The target was a STAS/SEC14 domain-containing protein from an Anaerolineales bacterium.

Target sequence: MAHQFQMQDNGILYVKVSGDFTEAELEDYLTQLNAYLAPLSQDERLESFMDATELSNVSPNVRRAVNDFVKDPRFGKTAVYGTNRFVKVLIDFILRASGRTHMRYFTDKDAAWKWLENSN

Starting antibody Fv, with its heavy chain (HC) and light chain (LC) each numbered sequentially: VH: EVKLEESGGGLVQPGGSMKLSCVASRFDFSDYEMNWVRQSPEKGLEWVAQINSEDESYATHYAESVKGRFTISRDDSKSSVYLQMNNLRAEDTGIYYCTGGEFDNWGQGTLVTVSA VL: DIVMTQAAPSVPVTPGESVSISCRSSKSLLTNFGFLLLYWFLQRPGQSPQLLIYRASDRNSGVPDRFSGSGSGTAFTLRISRVEAEDVGVYYCMQDVEDRPTFGAGTKLELK

Co-folded model of the target and the binder:
Amino acid sequence: MAHQFQMQDNGILYVKVSGDFTEAELEDYLTQLNAYLAPLSQDERLESFMDATELSNVSPNVRRAVNDFVKDPRFGKTAVYGTNRFVKVLIDFILRASGRTHMRYFTDKDAAWKWLENSN
Amino acid sequence: EVKLEESGGGLVQPGGSMKLSCVASRFDFSDYEMNWVRQSPEKGLEWVAQINSEDESYATHYAESVKGRFTISRDDSKSSVYLQMNNLRAEDTGIYYCTGGEFDNWGQGTLVTVSA
Amino acid sequence: DIVMTQAAPSVPVTPGESVSISCRSSKSLLTNFGFLLLYWFLQRPGQSPQLLIYRASDRNSGVPDRFSGSGSGTAFTLRISRVEAEDVGVYYCMQDVEDRPTFGAGTKLELK
């Protein structure tokens, strides 16, 4: 399943995740994501809008890898937009395991963009 | 630390109305879904209603036993959640708890007694 | 609605012993993404419920490691090792599938 990355004009990375997110896809996903992290200066953070409206599942090994990955201090805010309540449970699992507070779950798309555009 | 404090309970006759309030302190209330759960000797713990945050468009959900009679609402500027209860019945008697943070935080409860 | 059944209304225990409390659900609590949405609460006498376990096996912050949860599908167990006097109270299981939580009737832990 291909995941889509598109840097927006406002500097926020759009990411769409779809279907079953499997271990086979993880290496390519992280390679693409690191291409956006690598050019950041010390003061920059990568802010993302993640469209999870078509996400069906995430394998246990992918969940574990994401827990390690989100600890990278180069991440800023990530808004996770979805319609599946169990995406919220996944986000809570990641936040509790990593200790990070930079991810939030939304079912209101405008609220997600508003949150990303605030300085804080 | 998070504190939740319910109020508004008391004695009411069947068919009457009552409004419960819950005030939160010491956290960013607007980020959390909030719930009302009631407890009686006959039915034990029973979830009543939920209201989600602004991020989820303040979506509401109700137990079937209270649909059409109870209305949950919130005022994020006052860190408060409310339960408007109409057409009360004897089986609505119980201690009403406000709870949030996915049931991690509970108030002390307020007693509602519906009796003739 | 999903019916939660705690078959034992009470369980006697001697301090220092271990005990298990059972809960069954009328439907599987396994959701997408591999989470079991089952919760355990303790209500001590005169107090409101306190969350002990979420997602069937994850301990809430501040809960001692002598509390552990396990289970799959429709059958769940809360285990309390080395029971202490402060563990006395009523234990409730709850499911939170499809935003319609339902609770078991509770199991009272009593010291002998």

All structures and binding effects described here were computed, not measured in a laboratory.

LC G34L/D96P was evaluated for its effect on binding, and the prediction was strongly unfavorable. LC G34 in CDR-L1 had only grazed target R63, while LC D96 in CDR-L3 had held target R85 through a salt bridge and a backbone hydrogen bond. The variant could not be placed reliably on the target. Replacing glycine and introducing proline both restrict the backbone, so either loop may have been distorted.

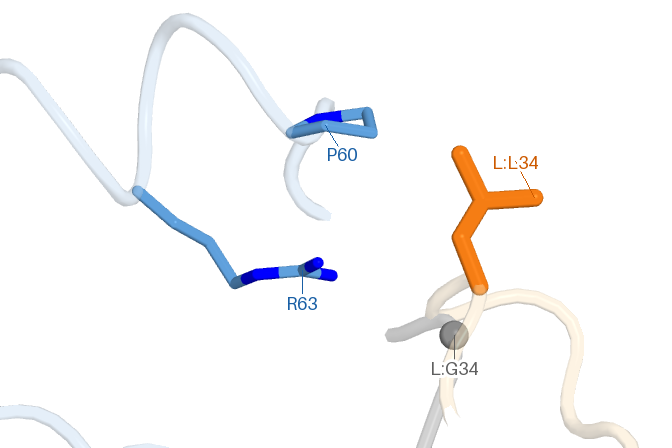
LC G34L laid onto the earlier design's pose near target P60 and R63, with the old side chain gray, the new one orange and target residues blue. Only one of the repeated predictions is pictured each time, with dashes for its possible hydrogen bonds; the discussion ignores those that don't recur across predictions.

With LC F35Y/D96G in place, predicted binding fell sharply. LC F35 in CDR-L1 had rested against target R63, V89, L90 and F93, a largely hydrophobic helical surface. No dependable complex emerged. Tyrosine added a hydroxyl that may have been costly to bury, and glycine removed the charge that paired with target R85, but these effects could not be separated.

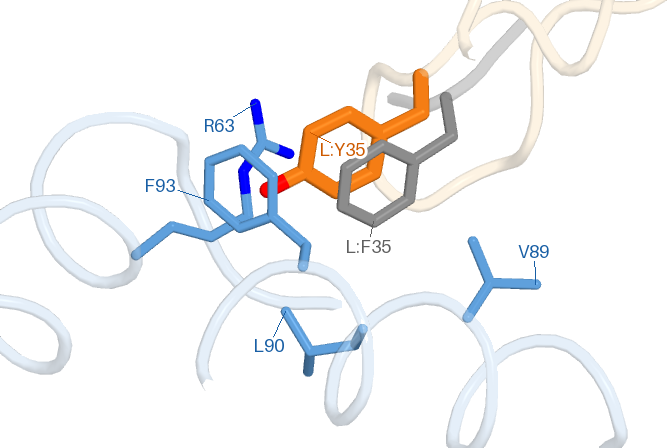
LC F35Y laid onto the earlier design's pose beside target R63, V89, L90 and F93.

LC F33L/F35Y was modelled as a much worse binder. LC F33 in CDR-L1 had nestled between the target loop L55–V58 and helix residues F86, V87 and L90, with a backbone hydrogen bond to target R63. The variant's position was uncertain. Leucine is hydrophobic but lacks the broad face of a ring, and may have filled this site poorly while the neighboring phenylalanine was also altered.

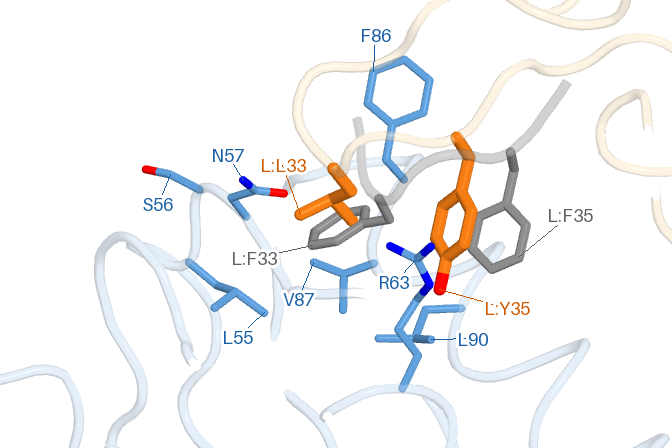
LC F33L/F35Y with target L55, S56, N57, R63, F86, V87 and L90.

When HC D55A/E102G was introduced into the starting design, predicted binding improved. In CDR-H2, HC A55 gave up the aspartate's salt bridge to target R104 but kept the contact with target F106 and the backbone hydrogen bonds to T107 and D108. In CDR-H3, HC E102 had lain close to the like-charged target D92, whereas glycine made no lasting contact. New hydrogen bonds also joined LC N32 to the backbone of target S56, and the LC V97 backbone to target R85. Relief of repulsion was a plausible cause, although neither mutation was tested alone. Both were carried forward.

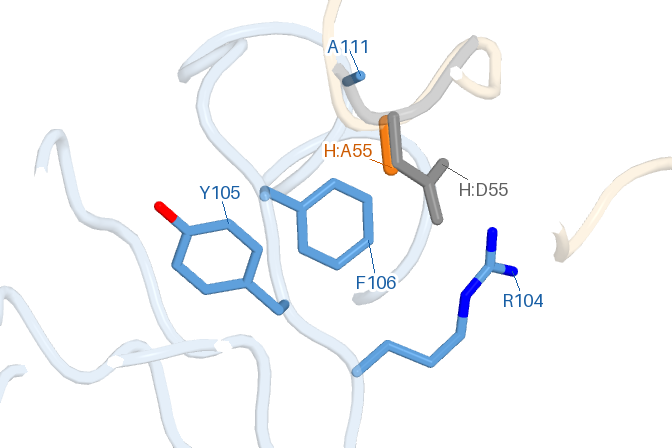
HC D55A with target R104, Y105, F106 and A111.

The computed verdict on HC E56R/S57D was strongly unfavorable relative to the best design so far. In CDR-H2, HC E56 had formed a salt bridge with target K88 and lain against Y105 and T107, while HC S57 had hydrogen-bonded to target D108. No reliable binding mode was found. Each mutation would have set a charge opposite one of the same sign, which probably disfavored the complex.

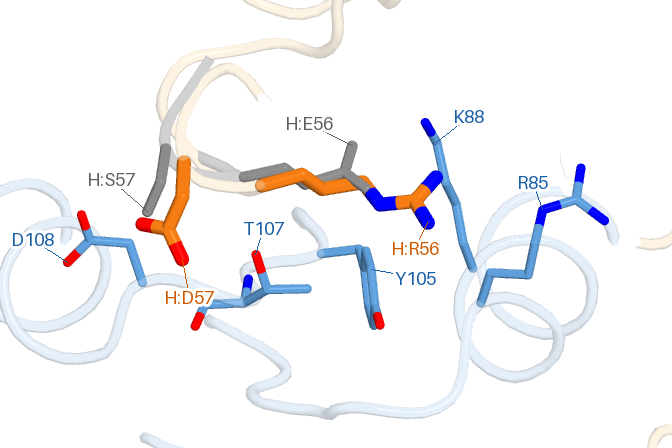
HC E56R/S57D laid onto the earlier design's pose near target R85, K88, Y105, T107 and D108.

With HC A55P/LC F33L in place, modelled binding dropped steeply. The variant did not settle convincingly on the target. Proline lacks an amide hydrogen and constrains the main chain, so it may have disrupted the backbone pairing of HC position 55 with target T107 and D108. Leucine again removed the LC ring lodged between the target's loop and helix.

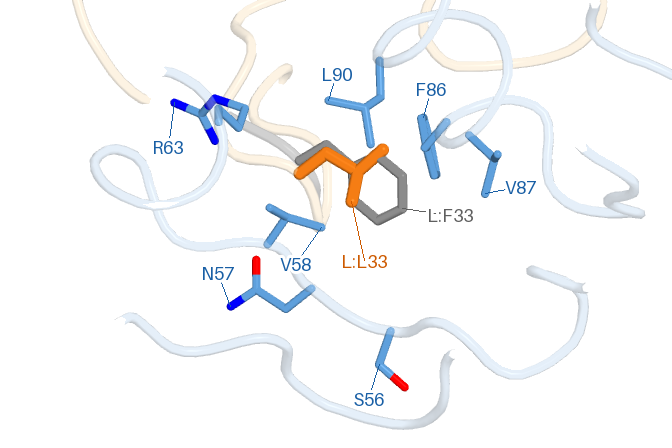
LC F33L among target S56, N57, V58, R63, F86, V87 and L90.

HC A55T/LC V97I gave essentially no change in predicted binding. HC T55 kept the alanine's contacts and added a hydrogen bond to the backbone of target Y105. In CDR-L3, LC I97 reached target F86 but lacked the valine's backbone hydrogen bond to target R85. The gains and loss may have offset one another, and neither mutation was retained.

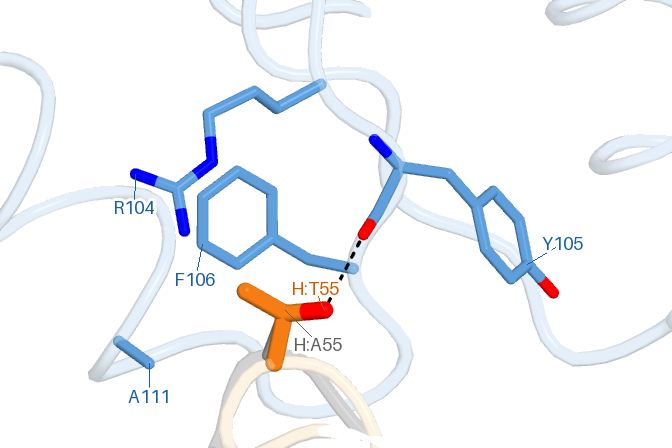
HC A55T with target R104, Y105, F106 and A111.

When HC S57R/LC F35Y was introduced into the best design so far, predicted binding was greatly weakened. HC R57 replaced the serine's hydrogen bond to target D108 with a salt bridge. LC Y35 hydrogen-bonded to the backbone of target F86 and L90 and kept touching V89 and L90, but left R63 and F93.

Elsewhere, HC N52 gained a hydrogen bond to target K88, LC L37 shifted from target V89 to F93, and LC Y54 also met F93. However, the LC Y54 hydrogen bond to target R96 and the LC R55 salt bridge to target D92 disappeared. The new polar contacts apparently did not compensate for this rearrangement.

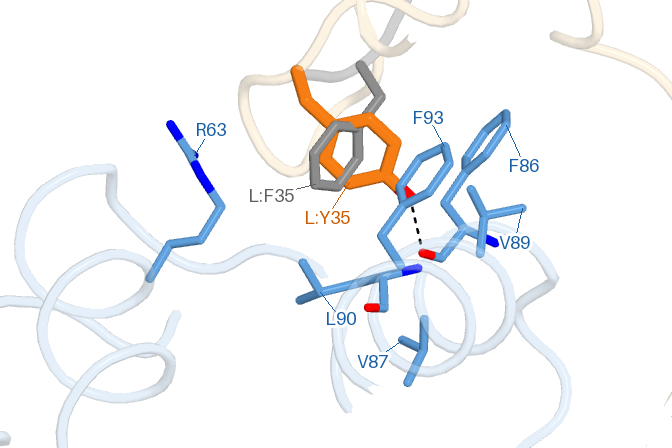
LC F35Y among target R63, F86, V87, V89, L90 and F93.

HC E56R/S57K was assessed next, and the prediction was strongly unfavorable. No trustworthy complex was obtained. Lysine could in principle have paired with target D108, but HC R56 again replaced the acidic partner of target K88 with a positive charge. The similar result with either charge at HC position 57 pointed to HC E56R as a likely cause.

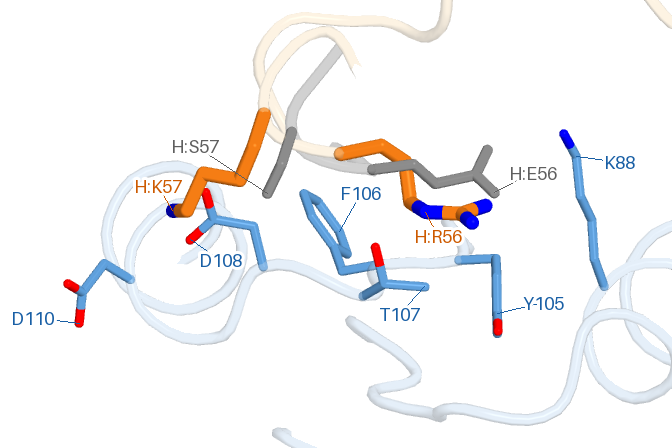
HC E56R/S57K laid onto the earlier design's pose near target K88, Y105, F106, T107, D108 and D110.

With HC D104E/LC V97Y in place, predicted binding rose. HC D104 in CDR-H3 had made no persistent contact, and the longer glutamate only just reached target R96. LC Y97 kept the backbone hydrogen bond to target R85 and also lay against F86, a combination that neither valine nor isoleucine had achieved. LC D99 lost some close contact with target R85, and LC R55 came near the like-charged target R96. The added aromatic contact may have outweighed these costs, though its contribution was not isolated. Both mutations joined the best design so far.

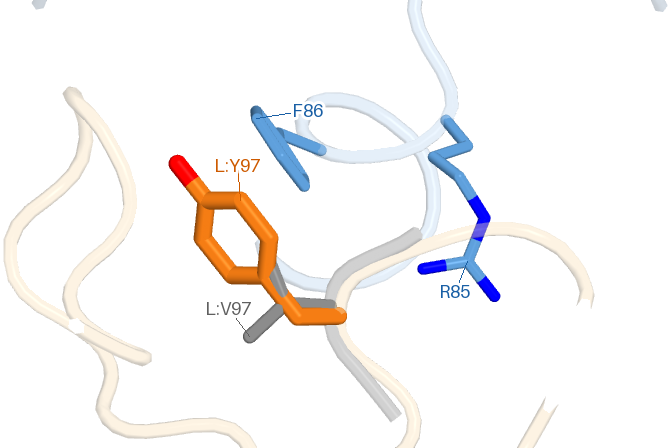
LC V97Y with target R85 and F86.

HC A55D/LC L37V was predicted to be a far poorer binder. LC L37 in CDR-L1 had contacted target F86 and V89, and the variant had no well-defined position on the target. Because aspartate at HC position 55 had been compatible with the starting complex, suspicion fell mainly on the shorter, branched valine, which may not have reached the helix.

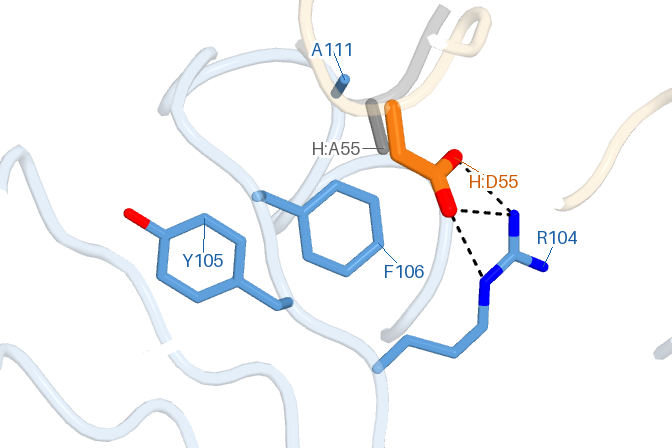
HC A55D with target R104, Y105, F106 and A111.

Introducing HC A55K/LC D96E into the best design so far left computed binding essentially unchanged. HC K55 kept the contact with target F106 and the backbone bonds to T107 and D108, and also lay along target R104 despite their like charges. LC E96 retained the backbone hydrogen bond to target R85 but lost the salt bridge. Main-chain contacts thus seemed more important than charge pairing at these positions. Neither mutation was kept.

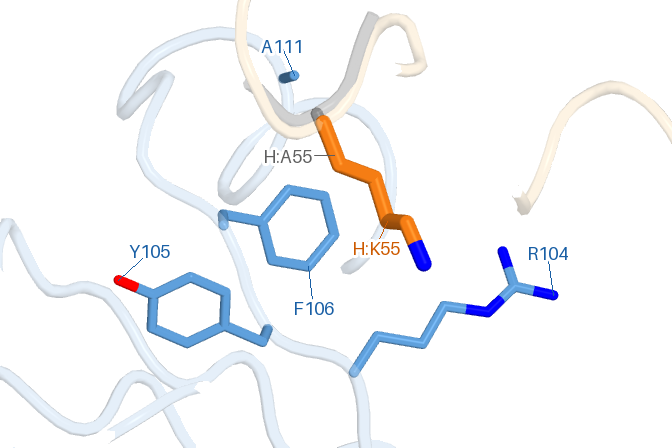
HC A55K with target R104, Y105, F106 and A111.

For LC L37W/Y97D, the modelled effect on binding was strongly unfavorable. The complex could not be modelled with confidence. Tryptophan may have been too bulky for the space leucine had occupied against target F86 and V89. Aspartate, although complementary to target R85, would have replaced the LC ring beside target F86 with a charge.

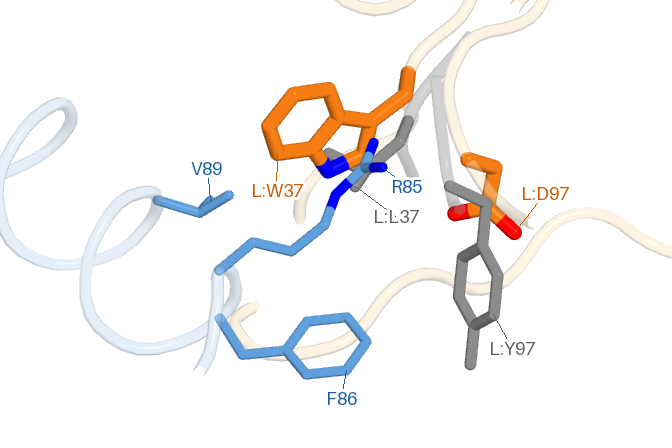
LC L37W/Y97D with target R85, F86 and V89.

With LC Y54N/E98H in place, predicted binding fell. The framework residue LC Y54 had both leaned against target R96 and hydrogen-bonded to it, while LC E98 in CDR-L3 had only brushed target R85. Neither replacement maintained a contact. LC F33 also lost touch with target N57, and the LC D99 salt bridge to target R85 disappeared. Asparagine was probably too short to replace tyrosine, and removing the glutamate may have made CDR-L3 less attractive to the arginine.

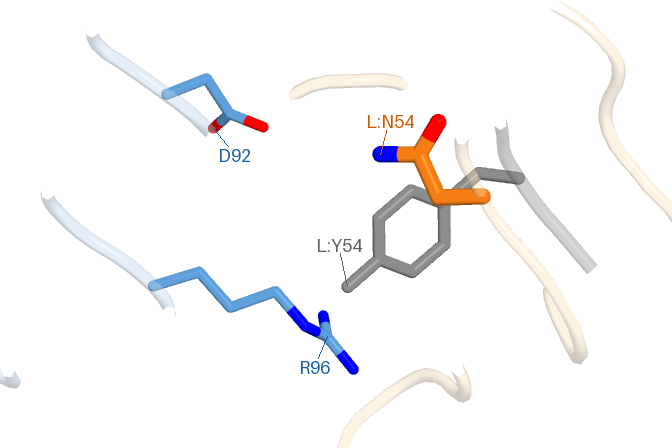
LC Y54N with target D92 and R96.

LC F33I/F35H was computed to be a much weaker binder. Both phenylalanines that had covered the hydrophobic patch around target L90 were replaced, and no credible placement was found. Branched isoleucine and the smaller, more polar histidine ring probably matched this surface poorly.

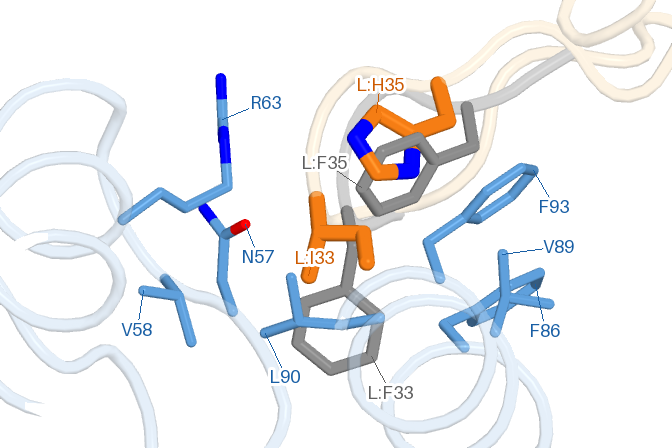
LC F33I/F35H with target N57, V58, R63, F86, V89, L90 and F93.

The best design overall carried HC D55A/E102G/D104E and LC V97Y. It was predicted to bind far better than the starting design, although its modelled interface was only moderately certain.

Final sequence: VH: EVKLEESGGGLVQPGGSMKLSCVASRFDFSDYEMNWVRQSPEKGLEWVAQINSEAESYATHYAESVKGRFTISRDDSKSSVYLQMNNLRAEDTGIYYCTGGGFENWGQGTLVTVSA VL: DIVMTQAAPSVPVTPGESVSISCRSSKSLLTNFGFLLLYWFLQRPGQSPQLLIYRASDRNSGVPDRFSGSGSGTAFTLRISRVEAEDVGVYYCMQDYEDRPTFGAGTKLELK

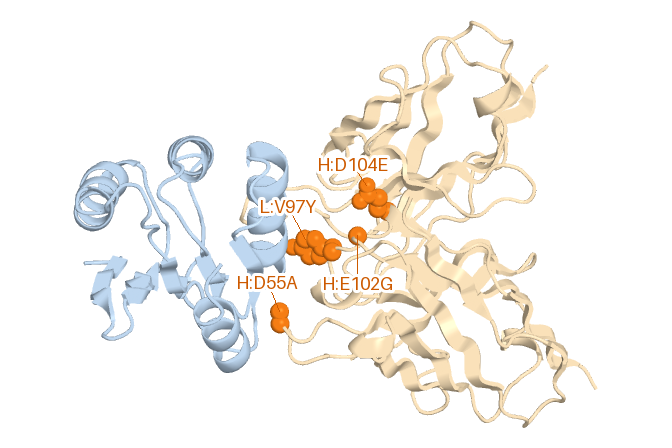
The whole final complex, with the target pale blue, the binder pale orange and side chains that differ from the start as orange spheres.

Taken together, the predictions favored hydrophobic coverage of the target helix bearing F86, V89, L90 and F93 and the adjacent L55–V58 loop. This came from phenylalanines at LC 33 and 35, leucine at LC 37 and tyrosine at LC 97. Around that core, they favored acidic partners for the target's basic residues: HC E33 and E56 for K88, HC D31 for R104, and LC D96 and D99 for R85. LC Y54 engaged target R96, LC R55 paired with target D92, and HC S57 offered a small hydrogen-bonding side chain to target D108. HC position 55 accommodated alanine, threonine or lysine, each preserving the backbone pairing with target T107 and D108.

Because mutations were tested in pairs, the liabilities remained inferences. The predictions argued against replacing either CDR-L1 phenylalanine, even with a similar residue, resizing LC L37 or shortening LC Y54. They also disfavored a positive charge facing target K88, an acid at HC 102 beside target D92, and proline where the binder's backbone hydrogen-bonded to the target.